Substitutions in a minibinder against the sigma factor SigV

The target is the RNA polymerase sigma factor SigV from Oscillospiraceae.

Target sequence: MGCSDLDSIAKDNMQRLYANAFMLLGSKHDAEDAAEEAIYQLYRRKPEFESDEHARAWLIRVTVNAALKQLRRRKFISDNSENELDAAAVDFDFSDRSDIIKAVHSLPTKLRTVIMLYYYDDMSSSEISRLLKIPQSTVTTRLSRGRKALKELLKGEYDYE

Starting minibinder sequence: DKEILEALKEEFEEIYKEFEEENSEFEDEIEELEKEIEEEDDHDHHDHDHHDHDHLEDELHEKYKEQIYMAASFGPYLLVAKILIKMFEEELNQ

Backbone model:
């Protein structure tokens, strides 16, 4: 009635889910797995959504949780050797523009996650708090730190002249 | 910060136009494939009892996998562009 069918929901959100997962995971293959997990759960559970916005938020939650679970496994394995998955995640041929992409992906995952959810997915701090199961004050602090880090990186890029 | 915002908008505007053109082409391609699948379903049974779920999911998976994978090459730029532009717009309005 007010919500699209499952096929339309999947089609309309597929690119967003892959973008979210890639922002977190940095690997096309792993991002595909996370986004496909969300689509699989959509068809398996066939949830009743009150609106397309409700369906989108649900899909984002499933995708982000799948991606964060992968990151915890990677960090646990790689903590004995290195730290962040990142540089291997970005393999674009846009030389000038890739510096900006690298700057955003150089953010710690916790900051990158809230920045993406807030600015790209248009989620409020309280929605992010519920999705990530962290206090809203933590979301606000991470947003503030993420904004500050991004501004410093971008000023370095544009202030050379 | 106003100059940074304007520079970001100019820098990403070309990429955004290219992505919208390619994204529109992907959407048209997906619609065409879905029509072809529906036409083949006349042969493979509408009434599906035991294996149509798995077959459809596999076909959608393969269709979206390749097109989304290509969009992901531009998507990180477009996602970052939206983040940065909105962040600086928000700051300027404060």
């Amino acid at each position: 009635m007010g919500c699209s069918d499952l096929d339309s929901i999947a089609k309309d959100n597929m690119q967003r889910l892959y973008a979210n997962a890639f922002m977190l995971l940095g690997s096309k293959h792993d991002a595909e797995d996370a986004a496909e997990e969300a689509i699989y759960q959509l068809y398996r559970r066939k949830p009743e959504f009150e609106s397309d916005e409700h369906a989108r938020a649900w899909l984002i939650r499933v995708t982000v949780n799948a991606a964060l679970k992968q990151l915890r496994r990677r960090k646990f394995i790689s903590d004995n050797s290195e730290n962040e998955l990142d540089a291997a995640a970005v393999d674009f041929d846009f030389s000038d523009r890739s510096d900006i992409i690298k700057a955003v992906h150089s953010l710690p995952t916790k900051l990158r996650t809230v920045i993406m959810l807030y600015y790209y997915d248009d989620m409020s701090s309280s929605e992010i708090s519920r999705l990530l199961k962290i206090p809203q004050s933590t979301v606000t602090t991470r947003l503030s730190r993420g904004r500050k880090a991004l501004k410093e990186l971008l000023k370095g890029e544009y202030d050379y002249e | 910060d106003k100059e940074i915002l304007e520079a970001l908008k100019e820098e990403f505007e070309e990429i955004y136009k290219e992505f919208e053109e390619e994204n529109s082409e992907f959407e048209d391609e997906i619609e065409e494939l879905e029509k072809e699948i529906e036409e083949e379903d006349d042969h493979d049974h509408h009434d599906h009892d035991h294996h149509d779920h798995d077959h459809l999911e596999d076909e959608l998976h393969e269709k979206y996998k390749e097109q989304i994978y290509m969009a992901a090459s531009f998507g990180p730029y477009l996602l970052v562009a939206k983040i940065l532009i909105k962040m600086f717009e928000e700051e300027l309005n404060q």

Every structure and outcome here is a computed prediction, and none comes from measurement.

Round 1 makes three substitutions in the binder: Asp1Asn, Glu34Lys and Glu91Lys. Asp1 has no lasting contact with SigV, while Glu34 and Glu91 form salt bridges with target Lys11 and Lys151, respectively. If these changes were made, binding would probably be compromised, so the starting design remains the incumbent, the best so far. The variant cannot be placed reliably on the target. Turning two attractive charge pairs into repulsive ones is a likely cause, though the three effects cannot be separated.

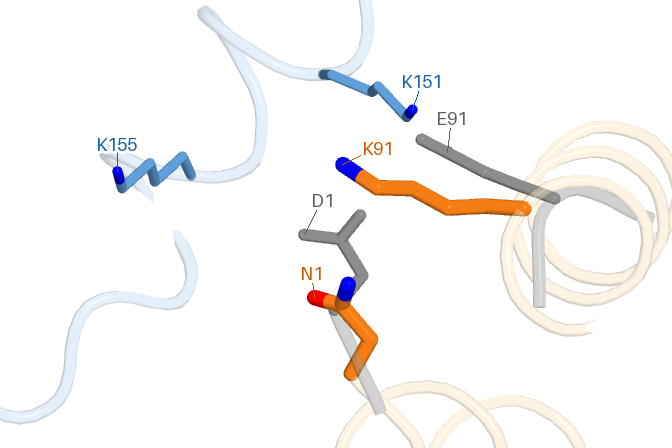
Glu91Lys and Asp1Asn, with old side chains in gray, new ones in orange, and target Lys151 and Lys155 in blue. In every panel, a dashed line is a polar contact in that particular model; the text counts only contacts that most of the models share.

Round 2 tries Ala72Arg in the binder's second helix, where the alanine only grazes target Phe92. With this substitution, the target is predicted to be held much more tightly, and the variant becomes the incumbent. Arg72 lies against target Tyr18 and forms a salt bridge with target Glu32. Nearby, binder Tyr64 gains contacts with target Asp7 and Tyr43. The long, positive side chain seems to reach partners that alanine cannot, outweighing the like charge of target Lys28 close by.

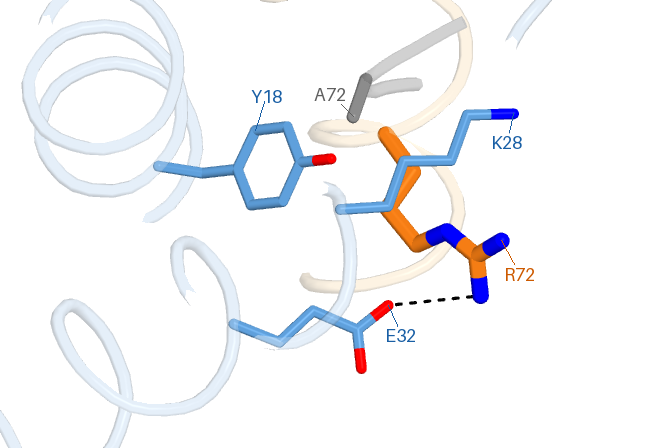
Ala72Arg with target Tyr18, Lys28 and Glu32.

Round 3 moves to the first helix with Glu11Leu. The glutamate rests against target Arg97 and Ile100 and hydrogen bonds to target Tyr158. The substitution is predicted to be detrimental to binding and is dropped. Leucine keeps only the Arg97 contact. Its side chain cannot make the hydrogen bond, but the cost may instead come from putting a greasy group at a site better suited to a polar one.

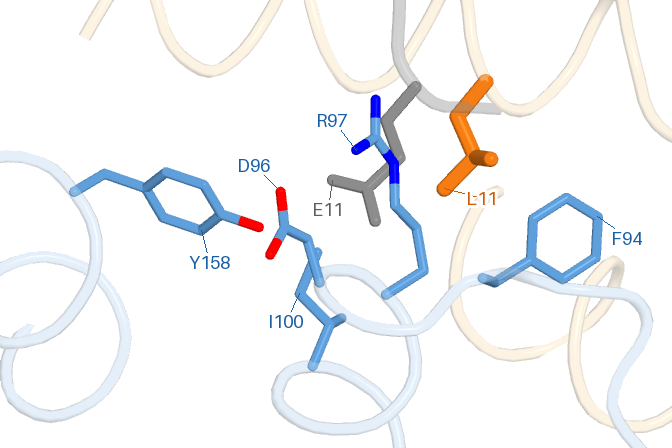
Glu11Leu with target Arg97, Ile100 and Tyr158.

Round 4 pairs Gln67Arg with Lys86Asp. Binder Gln67 touches target Lys11 and Met14. Binder Lys86 leans on target Tyr119, hydrogen bonds to its backbone and forms a salt bridge with target Asp122. Relative to the incumbent, the pair greatly weakens the predicted association and is set aside. No dependable bound arrangement emerges. One plausible cause is that aspartate replaces the attraction to Asp122 with repulsion, but this round does not isolate it.

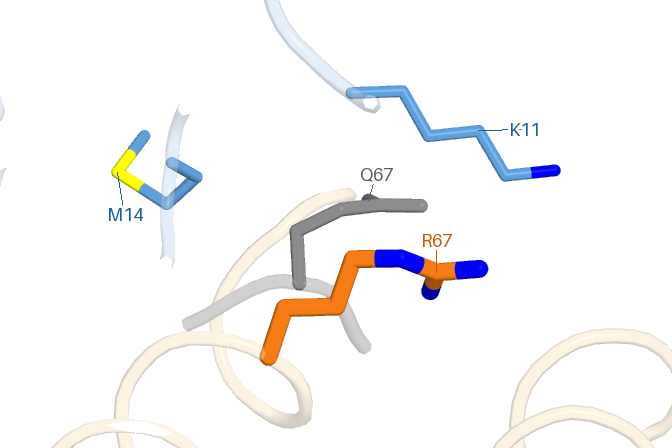
Gln67Arg with target Lys11 and Met14.

Round 5 models Ala71Thr, at a binder alanine that sits against target Gln15 and Tyr18. The change appears to impair predicted binding severely, and the alanine stays. Threonine touches only Gln15, and further along the helix, binder Leu56 and Glu57 lose contact with target Tyr40. The helix probably lies too close to SigV here to accept a larger, branched side chain.

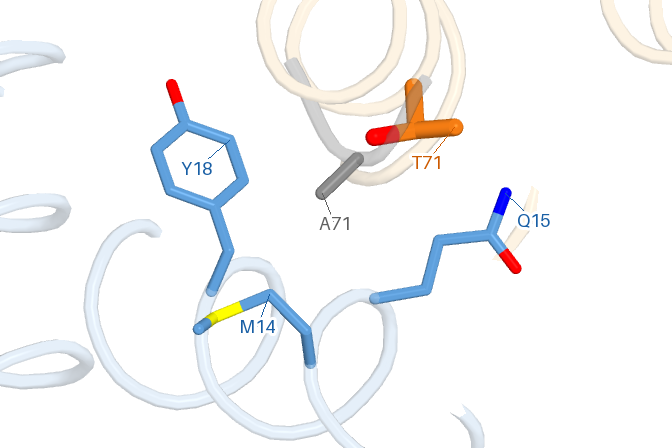
Ala71Thr with target Met14, Gln15 and Tyr18.

Round 6 combines Tyr77Asn with Lys86Asp. Binder Tyr77 nestles among target Phe92, Phe94 and Ile101, while Lys86 engages target Tyr119 and Asp122. Carrying both substitutions, the binder is expected to attach far less firmly, so the incumbent stands. Asn77 retains only Ile101, and Asp86 gives up the lysine's contacts while placing a negative charge beside Asp122. Either lost aromatic packing or charge repulsion could be responsible.

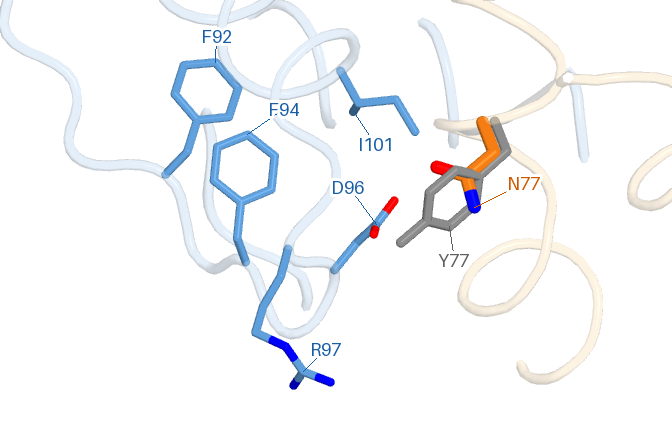
Tyr77Asn with target Phe92, Phe94 and Ile101.

Round 7 brings Gln67Arg, Ser73Gln and Ile83Val. In the incumbent, Gln67 touches target Lys11 and Met14, Ser73 brushes target Phe94, and Ile83 fits against target Ile115, Met116, Tyr119 and Tyr120. If all three were made, binding would probably be improved, and they are carried forward. Gln73 gains a hydrogen bond to target Asp91, Arg67 lies along Lys11 despite their shared charge, and Val83 keeps the tyrosine contacts. Binder Glu18 also picks up a salt bridge with target Arg97. The new polar contacts may explain the gain, but no single substitution can take the credit. Since Arg67 is tolerated here, suspicion for round 4 shifts toward Lys86Asp.

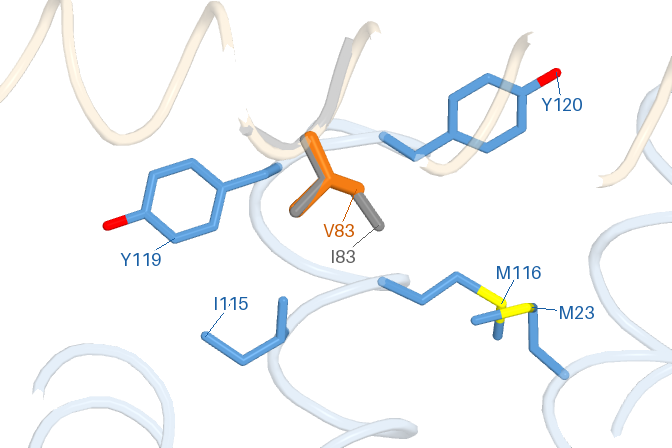
Ile83Val with target Ile115, Met116, Tyr119 and Tyr120.

Round 8 tests Ile68Val and Leu79Thr. Binder Ile68 contacts target Met14, Glu32 and Glu36, and Leu79 occupies a hydrophobic patch formed by target Ala19, Met23, Met116 and Tyr120. Should the pair be adopted, the target is predicted to be held much more weakly, so neither is kept. Val68 reaches only Met14, and Thr79 loses Met116. Both side chains are smaller and threonine is also more polar, so poorer packing at either site is a reasonable explanation.

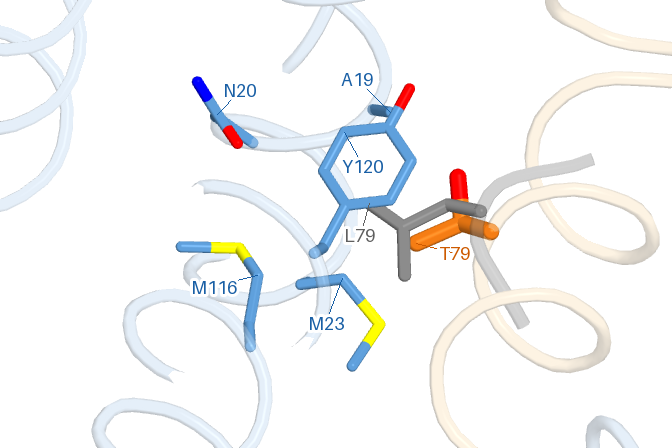
Leu79Thr with target Ala19, Met23, Met116 and Tyr120.

Round 9 introduces Phe12Val, Ala71Leu and Phe74Met. Binder Phe12 rests on target Ile100 and Leu154, Ala71 meets target Gln15 and Tyr18, and Phe74 just skims that same glutamine. The set is predicted to be highly detrimental to binding and is discarded. The binder shifts on the target: Val12 has no stable contact, Leu71 makes a backbone hydrogen bond to Gln15, and Met74 meets target Arg97. Crowding at position 71 would agree with round 5, although losing the Phe12 ring could matter as much.

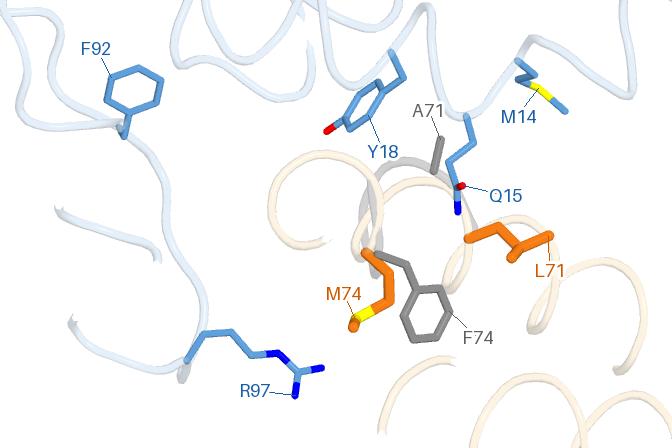
Ala71Leu and Phe74Met with target Gln15, Tyr18 and Arg97.

Round 10 takes Tyr77Asn alone. In the current incumbent, the tyrosine lies against target Phe94 and Ile101. The substitution leaves the predicted association about the same, and the incumbent keeps Tyr77. Asparagine makes only glancing contact with target Phe92, Phe94 and Ile101, so the ring seems to contribute less than its packing suggests. This points to Lys86Asp as the main problem in round 6, with the caveat that the binder has since changed elsewhere.

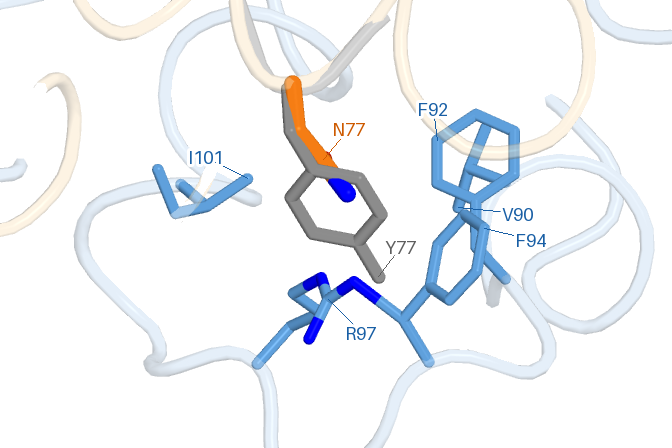
Tyr77Asn with target Phe92, Phe94, Arg97 and Ile101.

Round 11 models Glu11Asn with Tyr69Glu. Binder Glu11 now touches target Ile100 and hydrogen bonds to target Tyr158, whereas Tyr69 has no consistent partner on SigV. The pair appears to enhance predicted binding and joins the incumbent. Neither new residue holds a steady contact, so the local interactions do not explain the gain. Elsewhere, binder Tyr64 and Phe88 pick up packing against target Lys11 and Lys151, respectively. The hydrogen bond to Tyr158 looks dispensable, making its loss a weak explanation for round 3.

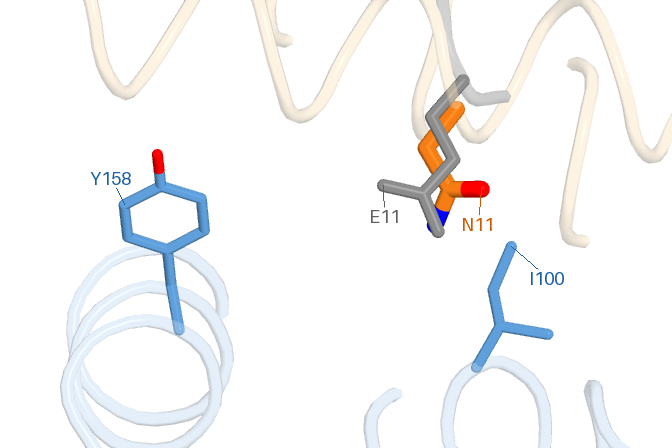
Glu11Asn with target Ile100 and Tyr158.

Round 12 tries Leu79Tyr, at the leucine surrounded by target Ala19, Met23, Met116 and Tyr120. Carrying it, the binder is expected to attach less firmly, and leucine is retained. Tyrosine touches the same residues, so the contacts alone do not account for the result. Its rigid ring or polar hydroxyl may fit this hydrophobic patch less comfortably.

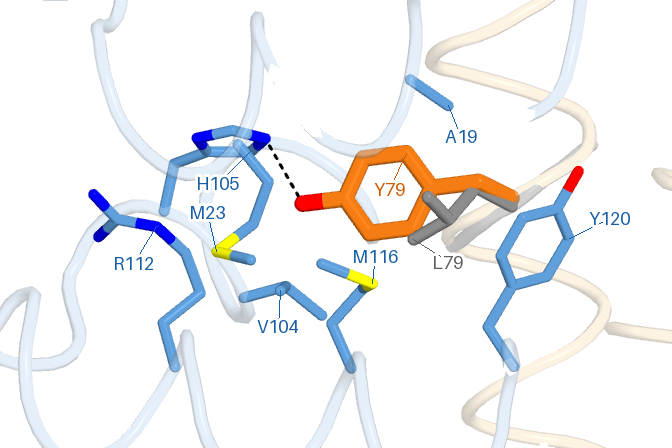
Leu79Tyr with target Ala19, Met23, Met116 and Tyr120.

Round 13 groups His53Ala, Leu79Phe and Met87Tyr. Binder His53 hydrogen bonds to target Tyr40, Leu79 sits in the patch just described, and Met87 lies among target Tyr119, Arg147 and Leu150. If these substitutions were made, binding would probably be badly compromised, so the incumbent is unchanged. The modelled complex is too uncertain to read contacts from. Alanine cannot make the histidine's hydrogen bond, and the two aromatic rings may crowd their sites, but the blame cannot be divided.

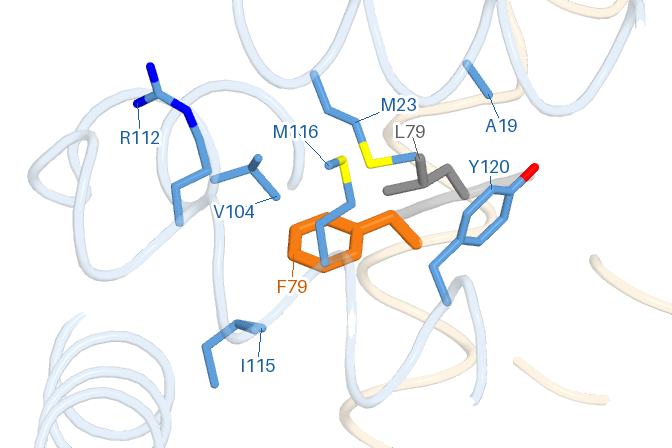
Leu79Phe with target Ala19, Met23, Met116 and Tyr120.

Round 14 makes Ile68Leu and Met87Asp. Binder Ile68 touches target Met14 and Glu32, and Met87 again contacts target Tyr119, Arg147 and Leu150. Should both be adopted, the target is predicted to be held far more weakly, and they are left out. The variant has no trustworthy position on SigV. A short, charged aspartate is probably a poor replacement for methionine's hydrophobic packing, even near Arg147, though the altered branching at position 68 may also contribute.

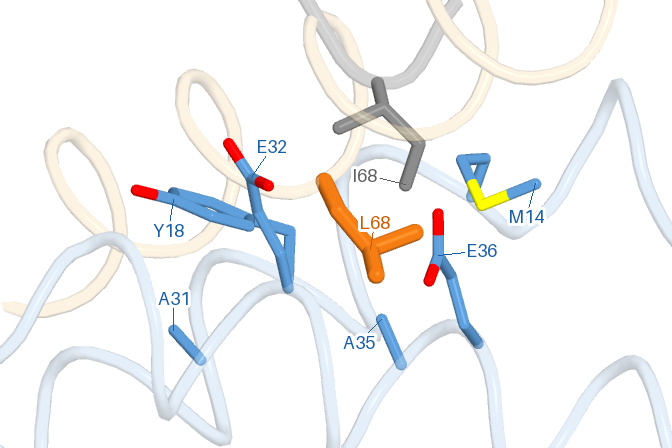
Ile68Leu, with the variant laid onto the earlier design's pose, beside target Met14, Tyr18, Glu32 and Glu36.

Round 15 tests Arg67Lys, at the binder arginine that lies along target Lys11. The substitution is predicted to be strongly detrimental to binding, and arginine stays. No reliable complex is obtained, so contacts offer no explanation. Both residues are positive, which suggests that arginine's reach or its flat guanidinium group matters more than charge alone.

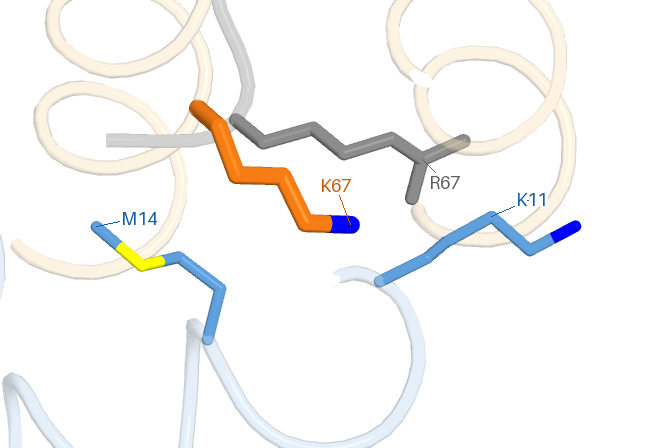
Arg67Lys with target Lys11 and Met14.

The best design overall is the incumbent from round 11, which carries Glu11Asn, Gln67Arg, Tyr69Glu, Ala72Arg, Ser73Gln and Ile83Val. It is predicted to bind far better than the starting design, and its interface is modelled with confidence.

Final minibinder sequence: DKEILEALKENFEEIYKEFEEENSEFEDEIEELEKEIEEEDDHDHHDHDHHDHDHLEDELHEKYKERIEMARQFGPYLLVAKVLIKMFEEELNQ

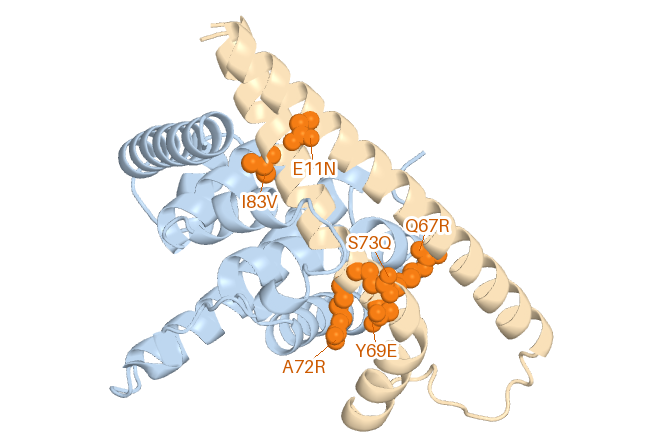
The whole final complex, with the target in pale blue, the binder in pale orange and the side chains that differ from the start as orange spheres.

Against SigV, the predictions favor a binder whose second helix lays a long hydrophobic face on the target, edged with matching charges. Binder Leu60, Tyr64 and Ile68 cover the region around target Met14, Ile39 and Tyr43. Binder Leu79, Val80, Val83, Leu84 and Met87 cover the surface that includes target Met23, Val104, Tyr119 and Tyr120, with support from Phe12 on the first helix. The clearest single predicted gain is arginine at binder position 72, reaching target Tyr18 and Glu32.

Side chain shape matters in these models too. On the binder, they favor a small alanine at 71, leucine over tyrosine at 79, and arginine over lysine at 67. With less certainty, because the substitutions come in groups, they favor isoleucine at 68, methionine at 87, and keeping the salt bridges from binder Glu34, Lys86 and Glu91 to target Lys11, Asp122 and Lys151. The ring at binder position 77 appears optional, and position 11 seems best left polar. The predictions argue against reversing those paired charges, adding bulk at 71, and replacing the flexible hydrophobic side chains at 79 and 87 with aromatic or short polar ones.